# Substitutions in a minibinder against a putative HTH-type transcriptional regulator

Target sequence: MDGTELVMVPLVQARLAAGSGSFESSGEVNGRYAFRNEFLSRRGNPAQMVLMRVAGDSMEPKIENDDTVLIDQSQREPRPGQVYAIGVEDMVYLKMIDTLPGKMLLKSYNPAYPPIEVDIEGDLVHGVRIIGHVVWVGRELP

Starting binder sequence: ELDISEEEARDQLEALKSLFSDRLGKFRSPDIDYEVLSIDGYPKVRFYKDGERILESELLDRR

Backbone model:
Amino acid sequence: MDGTELVMVPLVQARLAAGSGSFESSGEVNGRYAFRNEFLSRRGNPAQMVLMRVAGDSMEPKIENDDTVLIDQSQREPRPGQVYAIGVEDMVYLKMIDTLPGKMLLKSYNPAYPPIEVDIEGDLVHGVRIIGHVVWVGRELP
Amino acid sequence: ELDISEEEARDQLEALKSLFSDRLGKFRSPDIDYEVLSIDGYPKVRFYKDGERILESELLDRR
């Protein structure tokens, strides 16, 4: 039954619930989409994965407006050169993360957006938090 | 370096079919082709309809 194991992944809004690190779910999820369990399991923890529609151009051309990204919320440990979903207040942004001694550098692929330095001391998560690892992107073209 | 398997490519194709079933449902024919390629070290999959690119996907979690 290998090819028949499917995981339904919810499409969520690019917003966080007030005062938490959880995606906003006050309304309904915007759909659920089938992914093969083996595919997701090679990427991370399928039970912690969501899909999110991208709004904006900060990661262009690598990730474009209206793209759909797959985010694994079980992976919040920063690794250099990887793309992460980052929570700032109630908004979700996509950034690449590079590490520096005692700091993280949050970079947009689009050079019009300057890098942001974040101290990774004990207080680093105030106002900024890593939501999950962006492991895949799907794109529909006009 | 890129580590693309045929299994990874097929899984991405199936994911695109699920996400964009309305788009692909309108193109239920042998007119849809795909290719697997490497861009900047990341594997990409592209769907084409009549030679025009209509969908694509990319793994972003290189190991």
């Amino acid at each position: 039954m290998d090819g028949t194991e499917l995981v339904m992944v919810p499409l969520v809004q690019a917003r966080l619930a007030a005062g938490s690190g959880s995606f906003e779910s006050s309304g309904e999820v915007n759909g659920r989409y089938a992914f093969r369990n083996e595919f997701l399991s090679r990427r991370g923890n399928p039970a912690q994965m969501v899909l999110m529609r991208v709004a904006g151009d900060s990661m262009e051309p690598k990730i474009e407006n209206d793209d759909t990204v797959l985010i694994d919320q079980s992976q919040r440990e920063p690794r250099p050169g990887q793309v992460y979903a980052i929570g700032v207040e109630d908004m979700v942004y996509l950034k690449m993360i590079d590490t520096l001694p005692g700091k993280m550098l949050l970079k947009s692929y689009n050079p019009a957006y300057p890098p942001i330095e974040v101290d990774i001391e004990g207080d680093l998560v105030h106002g900024v938090r890593i939501i999950g690892h962006v492991v895949w992107v799907g794109r529909e073209l006009p | 370096e890129l580590d693309i398997s045929e299994e990874e490519a097929r899984d991405q194709l199936e994911a695109l079919k699920s996400l964009f079933s309305d788009r692909l449902g309108k193109f239920r024919s042998p007119d849809i082709d795909y290719e697997v390629l490497s861009i900047d070290g990341y594997p990409k999959v592209r769907f084409y309809k009549d030679g025009e690119r209509i969908l694509e996907s990319e793994l972003l979690d290189r190991r």

The target is a putative HTH-type transcriptional regulator from Desulfovibrionaceae, possibly a single domain of it. The 63-residue binder pairs its third strand with the target strand spanning Val135 to Leu141. Its first helix covers target Tyr33, Phe35, Phe39 and Trp136, an aromatic surface bordered by target Arg36, Arg42 and Arg43.

All structures and binding outcomes here are computed rather than measured. Each mutant is made from, and compared with, the running best, initially the starting design.

## Mutant 1: Tyr42→Asp

Tyr42→Asp gives a large predicted loss. The tyrosine, on the binder's second strand, lies against target Lys62, whereas the mutant cannot be placed reliably. Aspartate complements lysine in charge, but probably cannot replace the ring's packing surface.

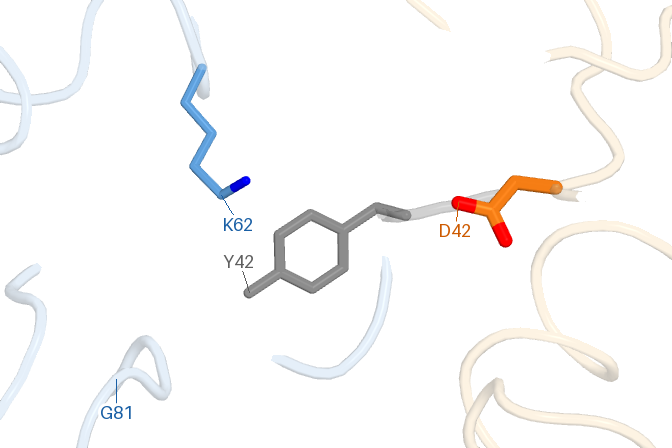
Tyr42→Asp overlaid on the earlier pose, with the old side chain gray, the new one orange, and target Lys62 and Gly81 blue. Only one of the repeated predictions is pictured each time, with dashes for its possible hydrogen bonds; a bond that most other predictions lack is treated as absent in the text.

## Mutant 2: Leu55→Met

Leu55→Met is computed to be about neutral and is not kept. Leucine on the third strand rests against target Glu140, while methionine only grazes target Arg139, Glu140 and Leu141. Packing against target Gly138 passes from binder Phe20 to Leu16. Another sizeable nonpolar side chain appears adequate here.

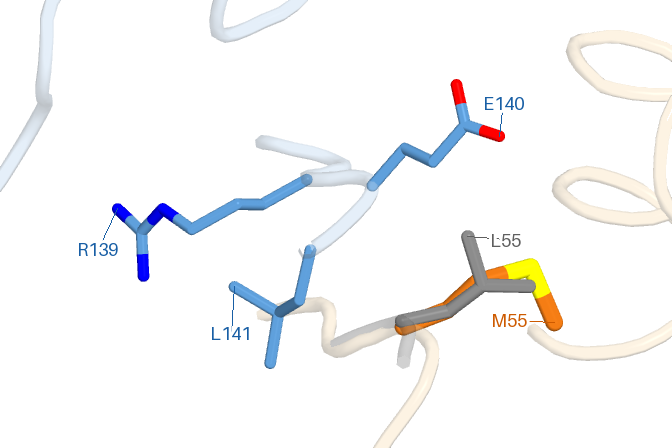
Leu55→Met beside target Arg139, Glu140 and Leu141.

## Mutant 3: Leu60→Ile

The predicted effect of Leu60→Ile is strongly negative. Just beyond the third strand, leucine nestles among target Lys62, Ile63 and Val134 through Val137, and forms a backbone hydrogen bond with target Val135. No dependable complex emerges with isoleucine, whose branch next to the backbone may disturb this close fit.

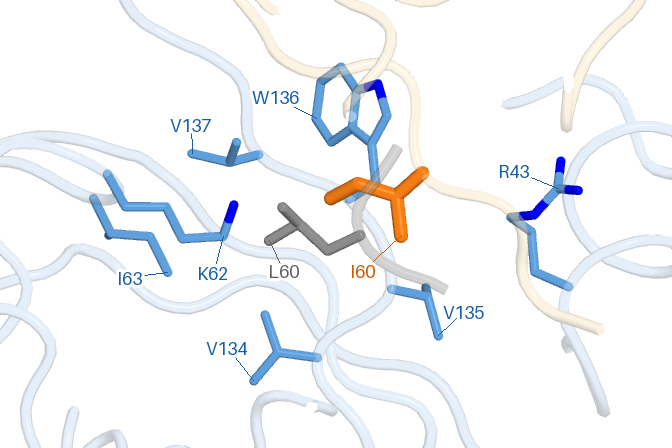
Leu60→Ile overlaid on the earlier pose, with target Lys62, Ile63 and Val134 through Val137.

## Mutant 4: Ala15→Glu

Ala15→Glu is computed to be highly unfavorable. The alanine methyl points from the first helix onto target Phe35 and Trp136, and the mutant's binding mode is uncertain. A long, charged side chain probably finds neither room nor enough water between the helix and these rings.

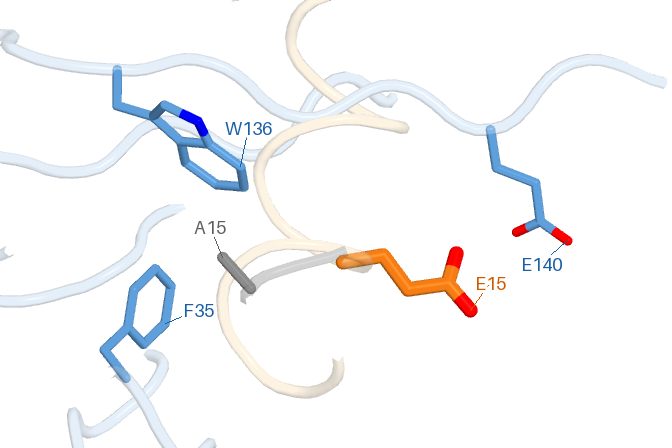
Ala15→Glu overlaid on the earlier pose, with target Phe35, Trp136 and Glu140.

## Mutant 5: Asp11→Pro

Asp11→Pro brings a large predicted loss. This helical aspartate forms salt bridges with target Arg36 and Arg42 and touches target Phe39. Proline removes the charge and tends to disrupt helices, and either effect could explain why no reliable arrangement is found.

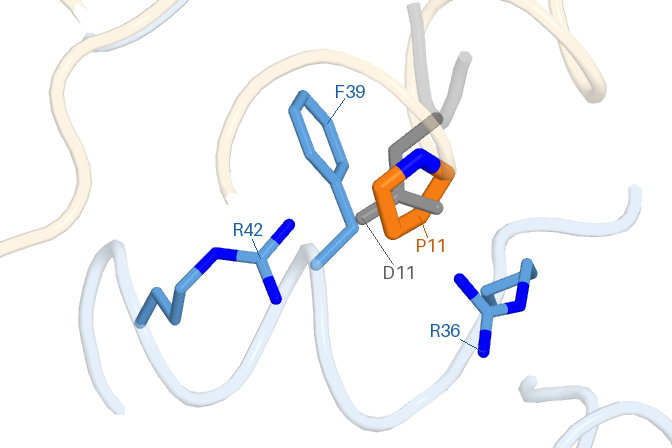
Asp11→Pro overlaid on the earlier pose, with target Arg36, Phe39 and Arg42.

## Mutant 6: Leu55→Thr

For Leu55→Thr, the predicted effect is strongly negative, with no convincing placement on the target. Threonine generally suits strands, but it is shorter and more polar than leucine or methionine. It may offer too little nonpolar bulk beside target Glu140 or within the binder itself.

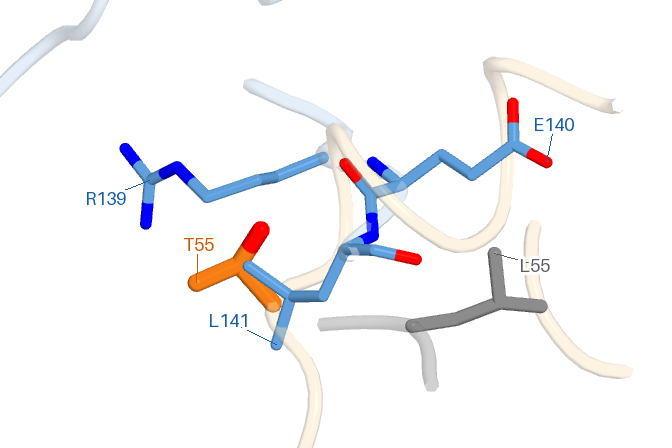
Leu55→Thr overlaid on the earlier pose, with target Arg139, Glu140 and Leu141.

## Mutant 7: Glu56→Val

Glu56→Val produces a large predicted loss. On the third strand, glutamate engages target Arg139 through backbone pairing, packing and a salt bridge. Valine could in principle keep the backbone pairing, so the lack of a trustworthy complex suggests that the side chain's charge or reach matters.

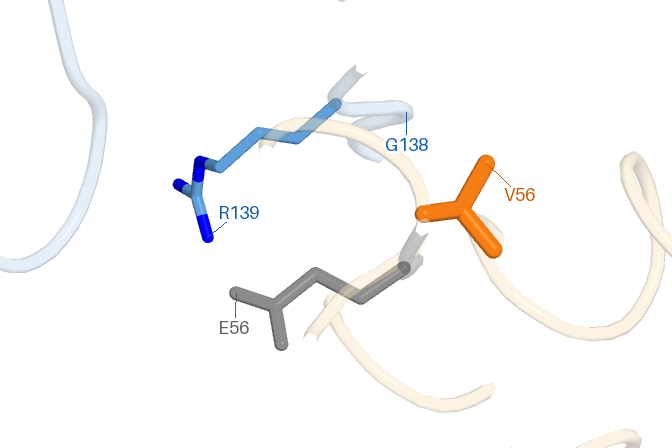
Glu56→Val overlaid on the earlier pose, with target Gly138 and Arg139.

## Mutant 8: Ile54→Val

Ile54→Val leaves predicted binding essentially unchanged, and the starting design remains the running best. Both residues contact target Leu141 through a backbone hydrogen bond, which may explain the tolerance at this strand position. Elsewhere, binder Tyr42 gains a hydrogen bond to the target Gly81 backbone, while binder Glu56 loses its packing against target Arg139.

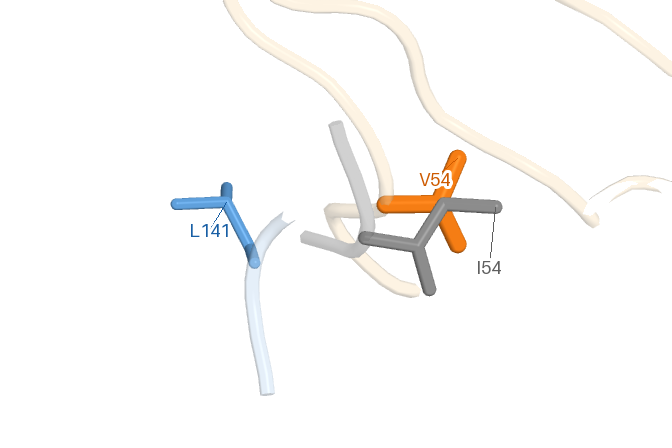
Ile54→Val beside target Leu141.

## Mutant 9: Phe20→Tyr

Phe20→Tyr gives a predicted gain and becomes the running best. In the loop after the first helix, the ring still covers target Gly138, Arg139 and Glu140, and tyrosine adds hydrogen bonds to target Thr68 and the Gly138 backbone. The hydroxyl probably helps by finding polar partners without sacrificing ring packing.

Other contacts shift too. Binder Leu16, Tyr42 and Glu56 now reach target Gly138, Gly81 and Leu141, respectively. Binder Gln12 and Glu56 lose packing against target Trp136 and Arg139, and binder Arg23 loses its hydrogen bond to target Leu141.

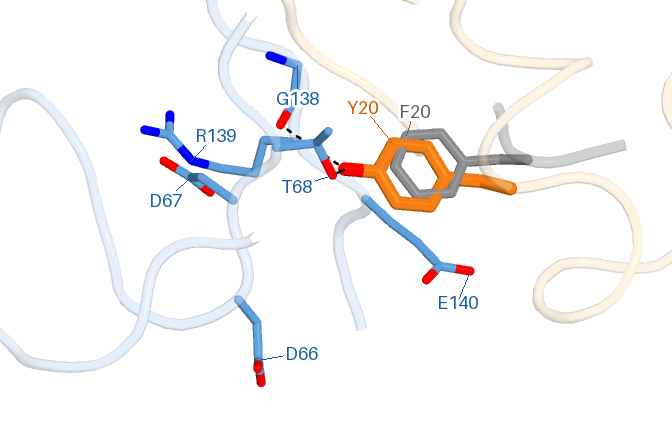
Phe20→Tyr beside target Thr68, Gly138, Arg139 and Glu140.

## Mutant 10: Leu19→Ile

Leu19→Ile is computed to be highly unfavorable in the Tyr20 design. Leucine, at the end of the first helix, sits against target Tyr33, Thr68 and Trp136, but isoleucine keeps no consistent contact. The binder shifts, and its Tyr42, Glu56 and Glu58 lose their links to target Gly81, Leu141 and Lys62. The local contacts do not explain so broad a disruption.

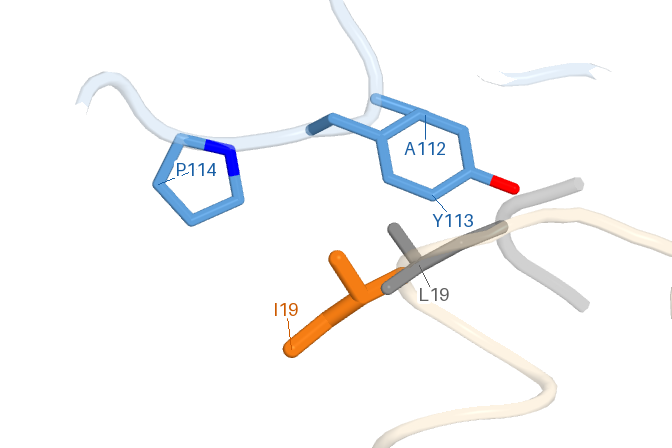
Leu19→Ile with the old binder overlaid on the new pose, beside target Ala112, Tyr113 and Pro114.

## Mutant 11: Asp11→Asn

The predicted effect of Asp11→Asn is strongly negative. The salt bridges to target Arg36 and Arg42 disappear, and the binder docks differently, with asparagine hydrogen-bonding to target Asp90. Because asparagine nearly matches aspartate in size, this result points to charge more directly than the proline mutant does.

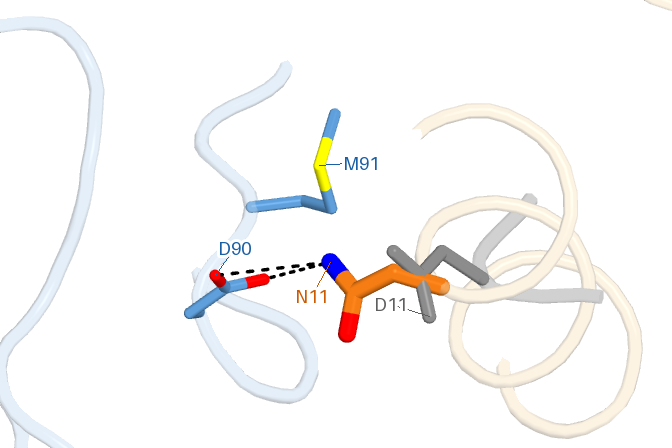
Asp11→Asn with the old binder overlaid on the new pose, beside target Asp90 and Met91.

## Mutant 12: Leu55→Ala

Leu55→Ala results in a large predicted loss. Trimming the side chain to a methyl removes most of the surface that meets target Glu140, and the complex becomes poorly defined. As with threonine, insufficient nonpolar bulk is a plausible cause.

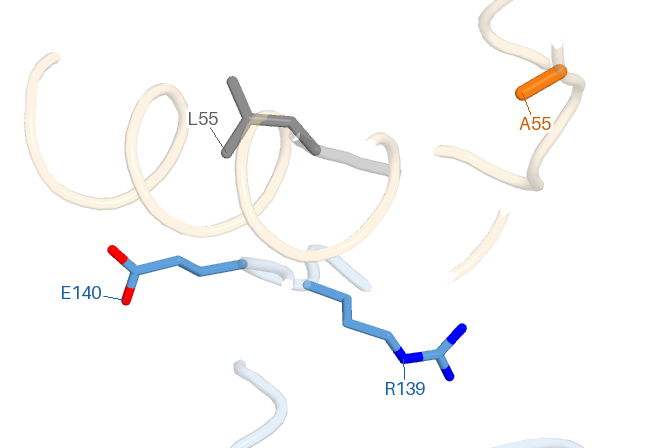
Leu55→Ala overlaid on the earlier pose, with target Arg139 and Glu140.

## Mutant 13: Leu55→Asp

Leu55→Asp is computed to be highly unfavorable and yields no reliable binding mode. Aspartate puts a negative charge where leucine meets target Glu140. Repulsion may contribute, although the alanine and threonine results suggest that losing the large nonpolar side chain is enough.

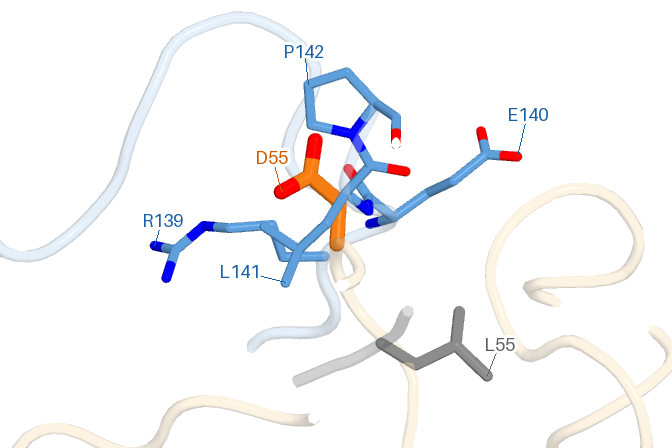
Leu55→Asp overlaid on the earlier pose, with target Arg139 through Pro142.

## Mutant 14: Glu58→Ile

Glu58→Ile is computed to be favorable and joins Tyr20 in the running best. This third-strand position gives up a salt bridge with target Lys62, but keeps its backbone hydrogen bond to target Val137 and now packs against that valine. Target Lys62 instead meets binder Ile39 and Asp40, forming a salt bridge with the latter, while binder Glu8 loses its bridge to target Arg42. The benefit plausibly comes from a strand-favoring, nonpolar residue beside the valine, with the lysine still paired.

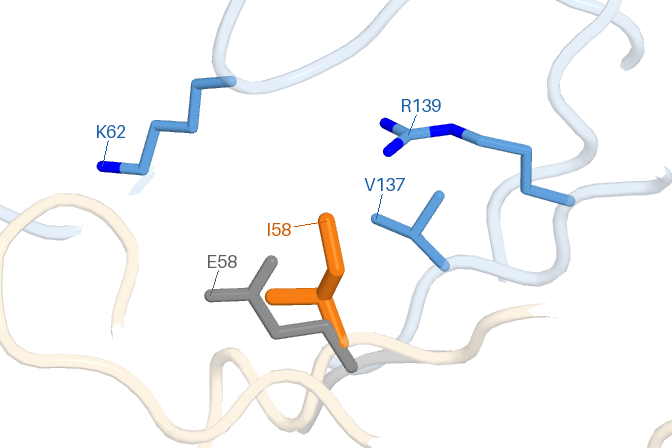
Glu58→Ile beside target Lys62, Val137 and Arg139.

## Mutant 15: Leu19→Ile

Leu19→Ile, now made alongside Ile58, has little predicted effect and is not retained. Isoleucine preserves the contacts with target Tyr33, Thr68 and Trp136 and also reaches target Phe35 and Leu51, without net benefit. Only Glu58→Ile separates this sequence from mutant 10, suggesting that a better-anchored strand lets the helix accommodate a different side-chain shape.

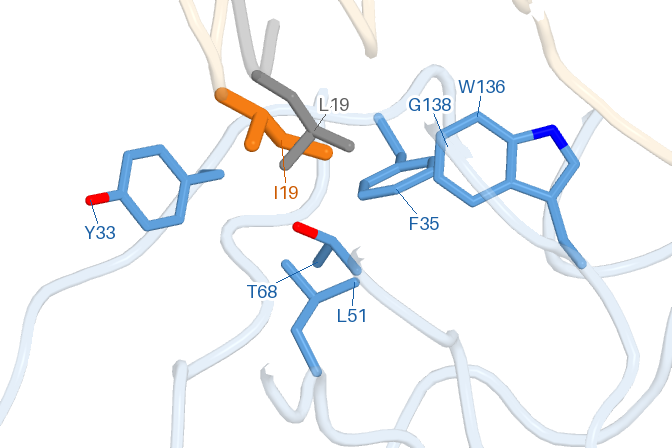
Leu19→Ile among target Tyr33, Phe35, Leu51, Thr68 and Trp136.

## Mutant 16: Tyr20→Glu

Tyr20→Glu gives a large predicted loss, leaving the binder's position unresolved. Glutamate probably cannot reproduce the ring's packing along target Gly138 to Glu140, or the hydroxyl's reach to target Thr68. It may also repel target Glu140.

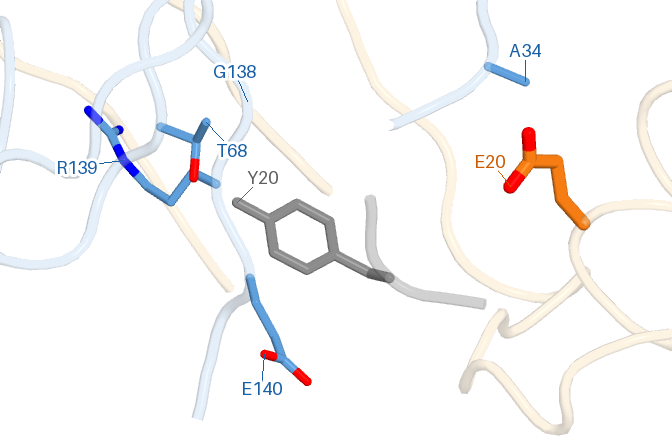
Tyr20→Glu overlaid on the earlier pose, with target Thr68, Gly138, Arg139 and Glu140.

## The final design

The overall best is mutant 14, which carries Phe20→Tyr and Glu58→Ile. It shows a large predicted gain over the start, and its interface is modelled with confidence.

Final binder sequence: ELDISEEEARDQLEALKSLYSDRLGKFRSPDIDYEVLSIDGYPKVRFYKDGERILESILLDRR

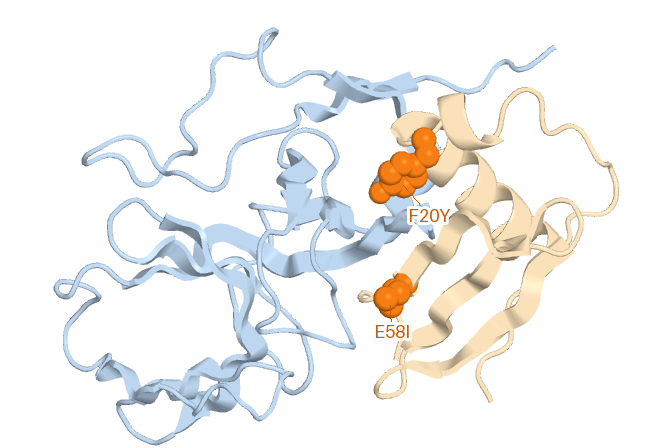
The final complex, with the target pale blue, the binder pale orange, and the Phe20→Tyr and Glu58→Ile side chains as orange spheres.

## What the target wants from a binder

The predictions favor backbone pairing from binder positions 54, 56, 58 and 60 to target Leu141, Arg139, Val137 and Val135. Position 54 accepts isoleucine or valine, and position 55 calls for a sizeable nonpolar residue such as leucine or methionine. Glutamate suits position 56, opposite target Arg139, while isoleucine at 58 and leucine at 60 suit the valine-rich stretch.

Along the binder's helix and following loop, they favor aspartate at 11 for the target arginines, a small residue at 15 against the aromatic rings, and tyrosine at 20 for both packing and hydrogen bonds. Leucine is the safer choice at 19, where isoleucine is tolerated only in the design carrying Ile58.

The predictions argue against removing the charge at 11 or 56, placing acidic residues at 15, 20 or 42, using small or polar residues at 55, and exchanging leucine for isoleucine at 60.